Antibody side chains at the surface of an aspartyl protease

The target was an aspartyl protease: MGHKIVKAKIAGKGEREVDLLIDTGSTYTWIDKAILQAIGVERKAKHKFKTIEGKIVERDIGEAKIKVENKETSTITVFAEPEDAKVLGVYALEGLMLEFDPASGKLKPSEIALAV

The starting antibody Fv, numbered sequentially along each chain, was: VH: QVQLLESGGKLVKPGGSLRLSCAASGFDFSFHGMIWIRQAPGKGLEWISYIGPPIGLKIYADSLMGRFTISRDNAKNSLYLQMNSLRTEDTAVYYCARARLKPFPGFISEESGRHWGQGTLVTVSS VL: DIVMTQSPLSLPVTPGEPASISCRSSQSLLDFFGRNQLEWYLQKPGQSPQLLIYLASFRASGVPDRFSGSGSGTDFTLKISRVEAEDAGVYYCMQDYRRPLTFGGGTKVEIK

Computed backbone of the complex, before any changes:
Amino acid sequence: MGHKIVKAKIAGKGEREVDLLIDTGSTYTWIDKAILQAIGVERKAKHKFKTIEGKIVERDIGEAKIKVENKETSTITVFAEPEDAKVLGVYALEGLMLEFDPASGKLKPSEIALAV
Amino acid sequence: QVQLLESGGKLVKPGGSLRLSCAASGFDFSFHGMIWIRQAPGKGLEWISYIGPPIGLKIYADSLMGRFTISRDNAKNSLYLQMNSLRTEDTAVYYCARARLKPFPGFISEESGRHWGQGTLVTVSS
Amino acid sequence: DIVMTQSPLSLPVTPGEPASISCRSSQSLLDFFGRNQLEWYLQKPGQSPQLLIYLASFRASGVPDRFSGSGSGTDFTLKISRVEAEDAGVYYCMQDYRRPLTFGGGTKVEIK
Repeated sequence: MGHKIVKAKIAGKGEREVDLLIDTGSTYTWIDKAILQAIGVERKAKHKFKTIEGKIVERDIGEAKIKVENKETSTITVFAEPEDAKVLGVYALEGLMLEFDPASGKLKPSEIALAV
Repeated sequence: QVQLLESGGKLVKPGGSLRLSCAASGFDFSFHGMIWIRQAPGKGLEWISYIGPPIGLKIYADSLMGRFTISRDNAKNSLYLQMNSLRTEDTAVYYCARARLKPFPGFISEESGRHWGQGTLVTVSS
Repeated sequence: DIVMTQSPLSLPVTPGEPASISCRSSQSLLDFFGRNQLEWYLQKPGQSPQLLIYLASFRASGVPDRFSGSGSGTDFTLKISRVEAEDAGVYYCMQDYRRPLTFGGGTKVEIK
């Protein structure tokens, strides 16, 4: 079973289409910082991460609108460096009311996410 | 640096209600999912509820079936648990916890681990 | 829900001796990127749980190297190479692969 990539539209003041790897092991959605900057997404906070080698690095985070398969939500985005993976994370899937079905390798509507 | 402080636990009678609070500091509260976990005296740990950021999905353990409501106030950096129709089996220490941030490959978690509060004791007894 | 089964339930240990705790999950905890979404916690008397091991085998900051985790998929082991008095408490495994988060039933380690 290979990696599942989906097309998404990321929106701030402008909008761009991106390909994102579905990663249910990633909390936040990671988007190339150049794209987020180009569409006017604001850097609202910083988070520290530890690399596998043990080094502490920082990444900026913000909020952006994301659209996948005719669903949309605001979600938390990380301003990813060029070397970082670009992934659709769990918070985005929750906001889109989607879940990843590992058996089929596809996104499906989440029955649990009907509240609110 | 990260701090979570639960409050509101006390003795209540069966059928009663109680609201727990969790005050958060030392991190950007509105960017994190939050969790309630409980531990009955002498028993193991049980996940109860989750609320996603910033005003996100709420999920509850099936065993609670609508008796509890999780909420958050991001302006006050506070997490809440409203507990209704309390039963003796709800007697437990209730912990709030920050959901773990899971980065993509190449990183380990931002935090050295999941952060837990010290807990607040709820006793449901006649 | 993913069921987590620990054994043994109680483990009396002489100081200086090794200890081993088993955890089995009802489903594989290996995620798409090859990470085992399993954690080990120690709860000392009167305290909240403390993280010992994450991703099955990585020690949390400040955890002594006598603690080690191993295993993959559905079978996981926590080992303490030389048990010390301060290691007494209840050990829990926990899966963080799928919600809801679920815990093993605990293993009470007692120092004889």

Every structure and outcome here came from computation, with predictions standing in for measured affinities.

Step 1, light-chain F32L + R99K, left predicted binding about level with the start. In CDR-L1, Leu32 traded phenylalanine's contacts with target Gly2 and His3 for one with target Phe100. In CDR-L3, Lys99 kept arginine's salt bridge to target Glu94, suggesting that either positive side chain could serve. The start remained the incumbent, the best design so far.

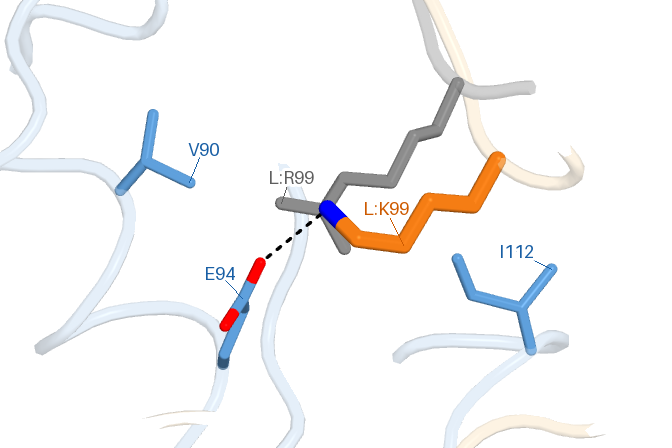
Light-chain R99K, with the old side chain gray, the new one orange, and target Val90, Glu94 and Ile112 blue. These views use one predicted model apiece and draw its polar contacts as dashes; the text counts only contacts that most of the models share.

Step 2, light-chain F32Y + R99K, was also predicted to bind about as well as the incumbent. Tyrosine preserved the aromatic ring and its contact with target His3, though not with Gly2, and lysine again paired with target Glu94. Neither change was kept.

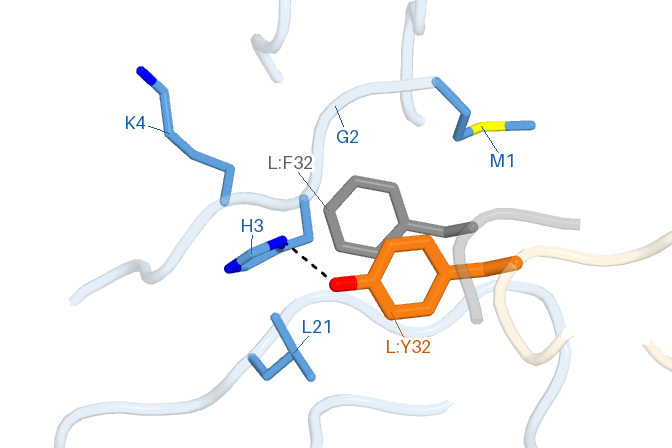
Light-chain F32Y beside target Met1, Gly2, His3 and Leu21.

Step 3, heavy-chain L101N + F107V, underperformed in silico and was dropped. In CDR-H3, Leu101 had rested against target Thr27 and Tyr28, while Phe107 had spanned target Trp30, Phe49, Lys50, Thr51 and Val57. The variant could not be placed reliably, so its contacts were unknown. Losing hydrophobic surface at either position was a plausible cause.

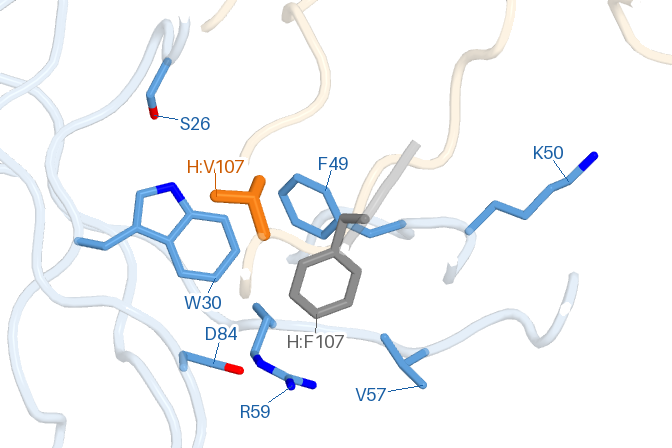
Heavy-chain F107V, laid onto the earlier design's pose, near target Trp30, Phe49, Lys50 and Val57.

In step 4, light-chain R35Q + R99K made little difference to predicted binding and was not kept. Neutral Gln35 gave up CDR-L1's salt bridge to target Asp23, while Lys99 held on to target Glu94. Heavy-chain Glu110 gained a salt bridge to target Lys50, which may have offset the loss.

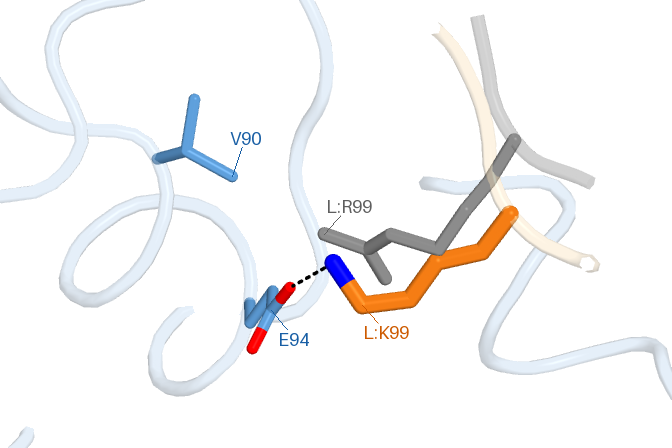
Light-chain R99K with target Val90 and Glu94.

Step 5 tried light-chain F32L alone, and the model found it about as likely to bind as the incumbent, which stayed. Leucine lost the ring's contacts with target Gly2 and His3 and found no lasting replacement. Those contacts near the target's N-terminus apparently contributed little.

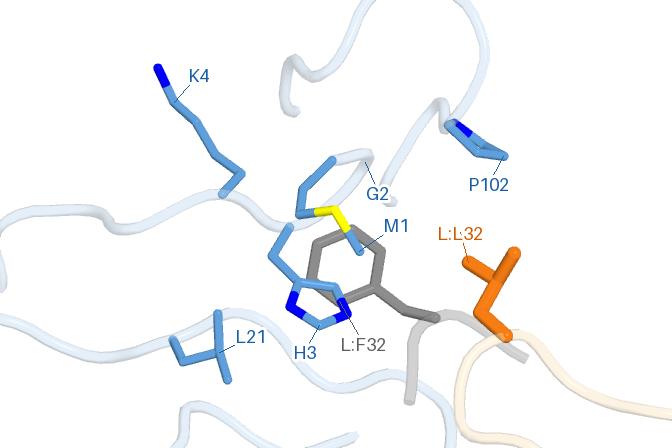
Light-chain F32L near target Gly2, His3, Leu21 and Pro102.

Step 6, heavy-chain F104N, was predicted to strengthen binding and became the incumbent. This CDR-H3 phenylalanine had touched target Trp30, Asp84, Ala85 and Val87. Asparagine retained Trp30 and Ala85 and added a hydrogen bond to the Ala85 backbone, while heavy-chain Phe107 picked up target Asp84. As a lone change, it earned the credit: a compact amide seemed to suit this stretch of target backbone better than a ring that could offer no such bond.

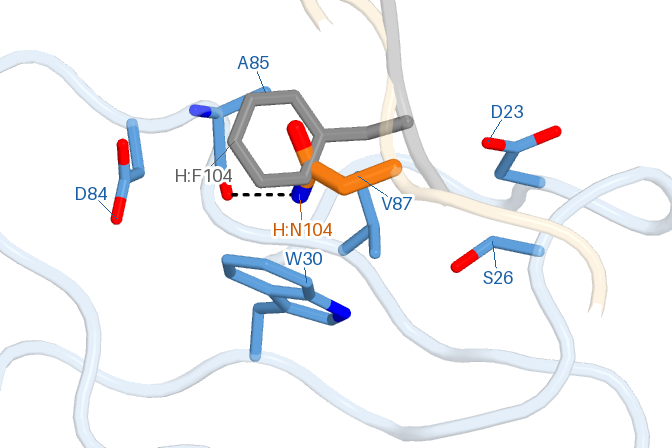
Heavy-chain F104N among target Trp30, Asp84, Ala85 and Val87.

With step 7, heavy-chain F107P + light-chain F32M, the design was predicted to bind far worse, and both changes were discarded. Of the broad target patch under heavy-chain Phe107, proline reached only Phe49. Light-chain Met32 kept target Phe100, gained Ile22, and lost Pro102 and a hydrogen bond to His3. Since that light-chain position had already tolerated substitution, the proline was the likelier culprit, removing a large ring and constraining the backbone.

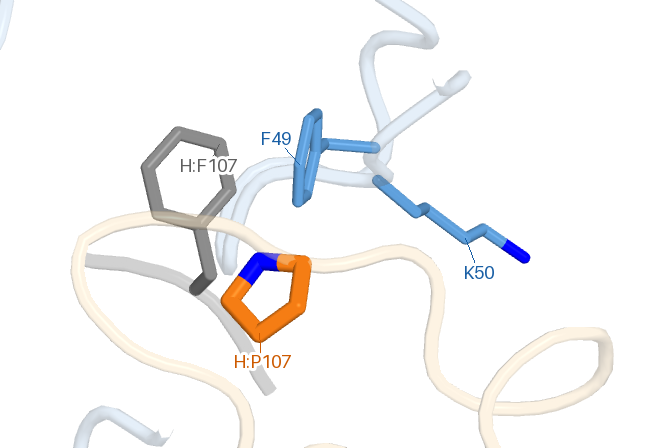
Heavy-chain F107P, with the old binder laid onto the new pose, beside target Phe49 and Lys50.

Step 8, heavy-chain G33A + P105E, outperformed the incumbent in silico and replaced it. In CDR-H1, Ala33 kept glycine's backbone hydrogen bond to target Tyr91 and added contact with that residue, presumably through its methyl group. In CDR-H3, Glu105 only grazed target Asp23 and Ala85, much as proline had. The contacts pointed toward alanine, but neither change was tested alone.

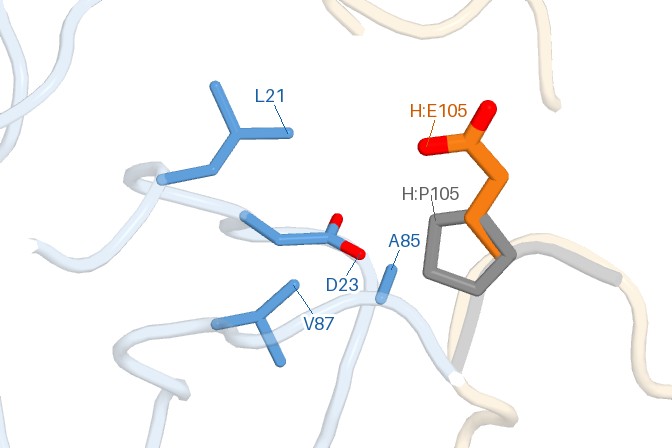
Heavy-chain P105E near target Leu21, Asp23, Ala85 and Val87.

Step 9, heavy-chain L57R, brought no clear shift in predicted binding. This CDR-H2 leucine had leaned against target Glu94. Arginine formed no salt bridge there, instead hydrogen-bonding to the backbone of target Ser110 and Glu111. The exchange looked roughly even, and leucine stayed.

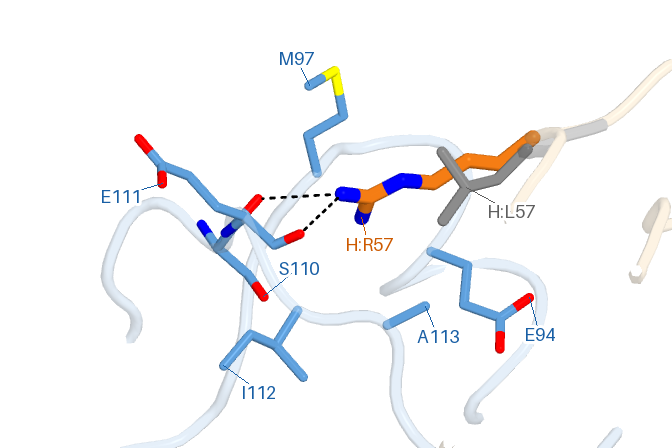
Heavy-chain L57R with target Glu94, Ser110 and Glu111.

Step 10, heavy-chain S30E + L101I + F107N + E110D, was less likely to bind, by the model, and was rejected. Ile101 preserved leucine's contacts with target Thr27, Tyr28 and His47, while heavy-chain positions 30 and 110 remained peripheral. Asn107 replaced the ring's extensive contacts with a backbone hydrogen bond to target Ile52. Its neighbors Gly106 and Ile108 lost their backbone bonds to target Ile52 and Lys50, respectively. Suspicion again fell on losing Phe107, though it was not isolated.

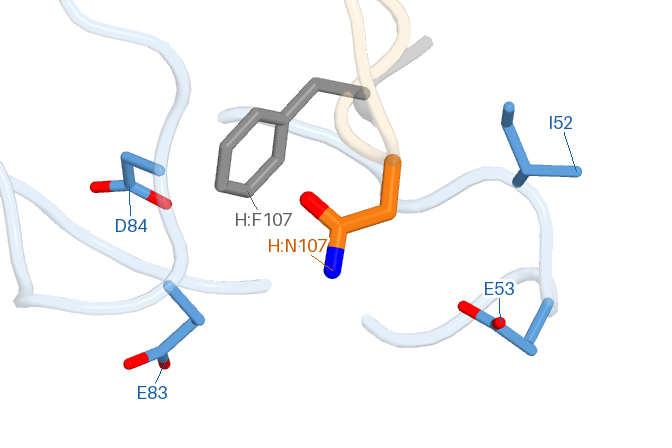
Heavy-chain F107N, with the old binder laid onto the new pose, near target Ile52, Glu53, Glu83 and Asp84.

In step 11, heavy-chain I55T + P103G + G106N with light-chain F32Y was predicted to boost binding, and all four changes were carried forward. Heavy-chain Asn106 swapped glycine's backbone bond to target Ile52 for a hydrogen bond to the target Ala85 backbone, which heavy-chain Asn104 released. Heavy-chain Thr55 newly brushed target Thr73 and Ser74, and adjacent Pro54 gained target Ser74 and Thr75. Heavy-chain Gly103, like proline, skimmed target Gly25 and Ser26, perhaps leaving the loop freer to settle. Light-chain Tyr32 kept target Met1 and exchanged His3 for Gly2. No single change could claim the gain.

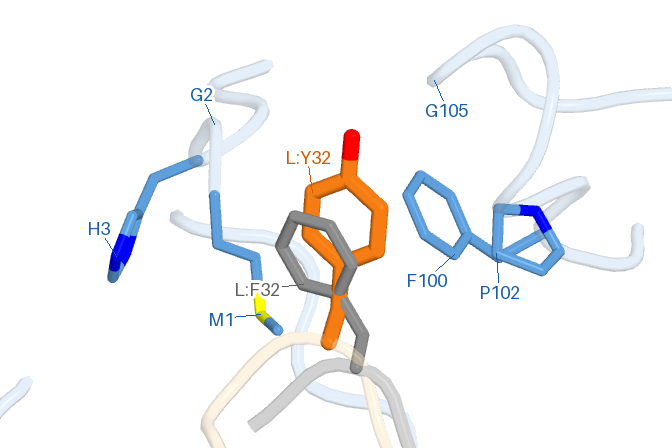
Light-chain F32Y beside target Met1, Gly2, His3, Phe100 and Pro102.

Step 12, heavy-chain G103R + light-chain R59Q, was predicted to weaken binding sharply and was abandoned. Light-chain position 59, in CDR-L2, had no consistent target contact with either side chain. Heavy-chain Arg103 only brushed target Gly25, Ser26 and Ile52, while neighboring Lys102 lost target Gly25 and its backbone hydrogen bond with target Thr27. A long, charged side chain may have disturbed a turn that had accommodated compact proline and glycine.

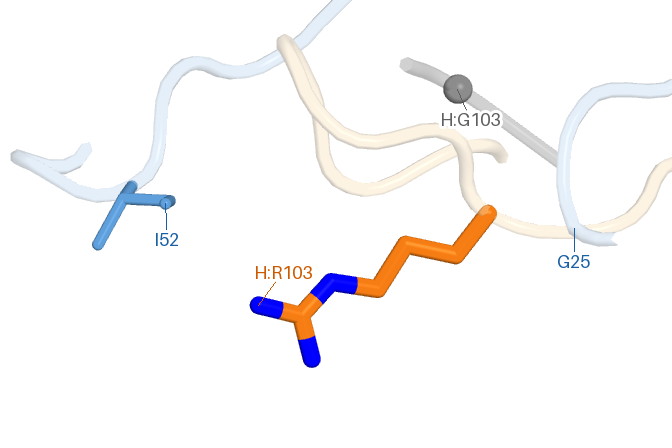
Heavy-chain G103R with target Gly25 and Ile52.

Step 13, heavy-chain P54I + N104F, underperformed the incumbent in silico and was set aside. In CDR-H2, Ile54 retained target Glu63, Ser74 and Ile76 but lost Thr75. The restored Phe104 touched target Leu21, Asp23, Ala85 and Val87 but left Trp30, and heavy-chain Asn106 lost its bond to the Ala85 backbone. This agreed with the preference for asparagine in step 6, although isoleucine may have shared the blame.

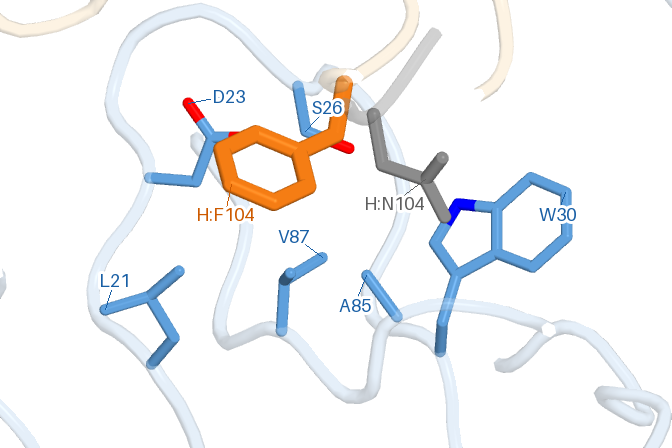
Heavy-chain N104F among target Leu21, Asp23, Trp30, Ala85 and Val87.

Step 14, heavy-chain L57N + N104D + N106F with light-chain D31A, was much less likely to bind, by the model, and the incumbent stood. The pose shifted. Heavy-chain Asp104 lost target Trp30 and Val87, and Phe106 merely grazed target Lys50; unlike asparagine, neither side chain could donate a hydrogen bond to the Ala85 backbone. Heavy-chain Asn57 bonded to the backbone of target Glu94, but heavy-chain Tyr50 lost its own bond to that residue. Light-chain Ala31 removed a negative charge near target Asp23. Losing the CDR-H3 amides may have outweighed that relief, though the movement obscured individual effects.

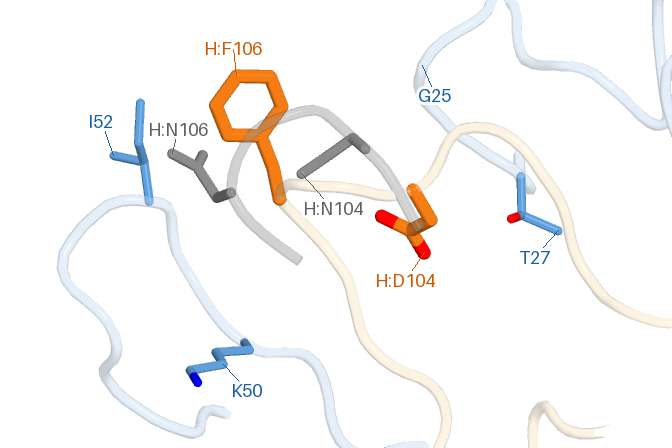
Heavy-chain N104D + N106F, with the old binder laid onto the new pose, near target Gly25, Thr27, Lys50 and Ile52.

Predicted binding hardly moved in step 15, heavy-chain H32L + I59D, and neither change was retained. In CDR-H1, Leu32 only skimmed target Tyr28 and Tyr91, as histidine had, and lost a faint contact with His47. In CDR-H2, Asp59 still touched target Ile112 despite its charge. Neither position seemed demanding.

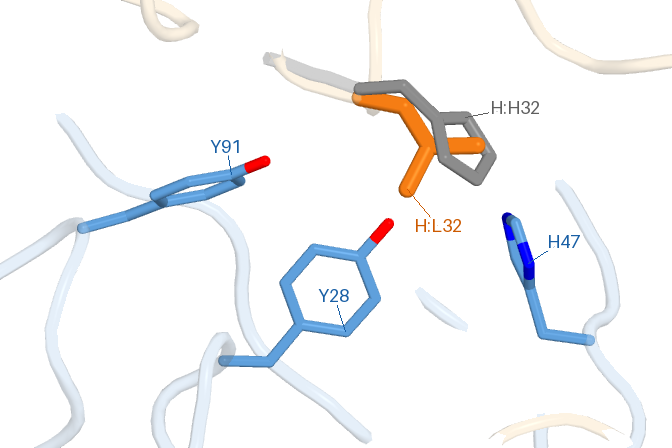
Heavy-chain H32L near target Tyr28, His47 and Tyr91.

Step 16, heavy-chain A99E + E105P, was predicted to bind better and became the incumbent. The returning Pro105 touched target Val87 as well as Ala85, which glutamate had already reached. Its nonpolar ring may have suited those residues in the remodeled CDR-H3, although an earlier design had improved while losing it. Heavy-chain position 99 stayed off the target as either residue, so direct contacts could not explain any contribution from Glu99.

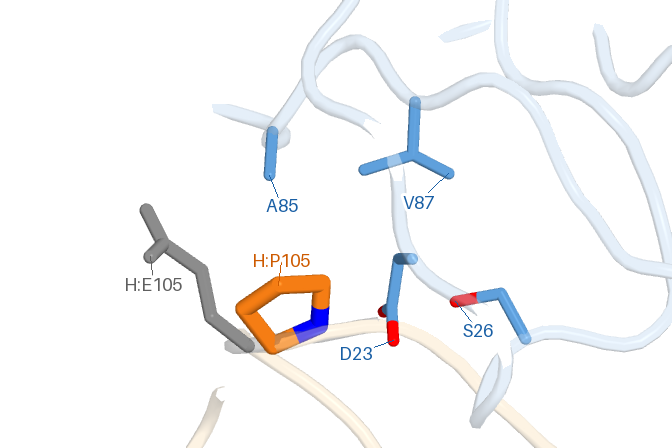
Heavy-chain E105P with target Asp23, Ser26, Ala85 and Val87.

Step 17, heavy-chain L57R + E111D, matched the incumbent in silico, more or less, and was not adopted. Arg57 kept contact with target Glu94 and exchanged Leu114 for Met97, again without a salt bridge. Heavy-chain position 111, in CDR-H3, had no stable target partner with either acid.

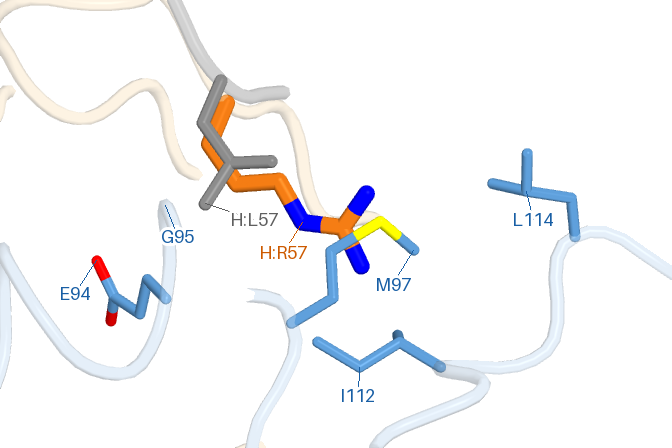
Heavy-chain L57R near target Glu94, Met97 and Leu114.

The best design came from step 16 and was predicted to bind far better than the start, with a confidently modeled interface. It carried heavy-chain G33A + I55T + A99E + P103G + F104N + G106N and light-chain F32Y.

Its sequence was: VH: QVQLLESGGKLVKPGGSLRLSCAASGFDFSFHAMIWIRQAPGKGLEWISYIGPPTGLKIYADSLMGRFTISRDNAKNSLYLQMNSLRTEDTAVYYCARERLKGNPNFISEESGRHWGQGTLVTVSS VL: DIVMTQSPLSLPVTPGEPASISCRSSQSLLDYFGRNQLEWYLQKPGQSPQLLIYLASFRASGVPDRFSGSGSGTDFTLKISRVEAEDAGVYYCMQDYRRPLTFGGGTKVEIK

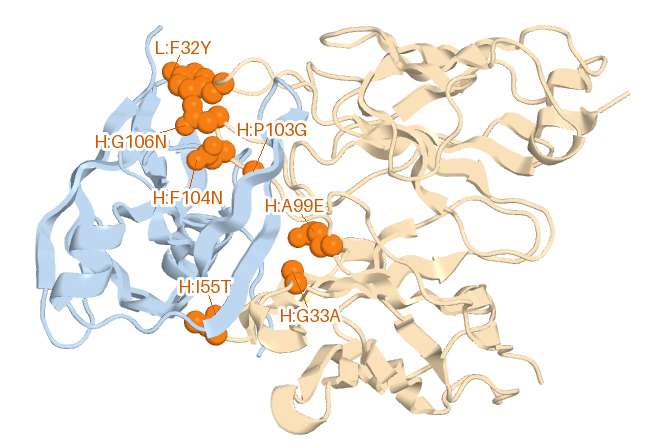
The whole final complex, with the target pale blue, the binder pale orange, and side chains that differ from the start as orange spheres.

What did this target want? The predictions favored a CDR-H3 with a large aromatic at heavy-chain 107, covering target Trp30, Phe49 and Val57, and a branched hydrophobic residue at 101 against target Thr27 and Tyr28. Between them, they favored backbone bonding from Lys102, a compact residue at 103, and asparagines at 104 and 106, both bonded to the target Ala85 backbone in the final model, with proline between. Of the retained changes, only Asn104 was tested alone.

Around that core, the favored design placed heavy-chain Phe31 against target Ile61 and Ile76, small Ala33 against target Tyr91, and Pro54 along target Ser74 to Ile76. Heavy-chain Tyr50 and a positive side chain at light-chain 99 met target Glu94. Heavy-chain 57 and light-chain 32 allowed more latitude.

The predictions argued against designs that shrank heavy-chain Phe107, put arginine at 103, or replaced the CDR-H3 asparagines with rings or an acid, though most of that evidence came from combined changes. They favored hydrophobic bulk over the target's aromatic patch and small hydrogen-bond donors beside its accessible backbone.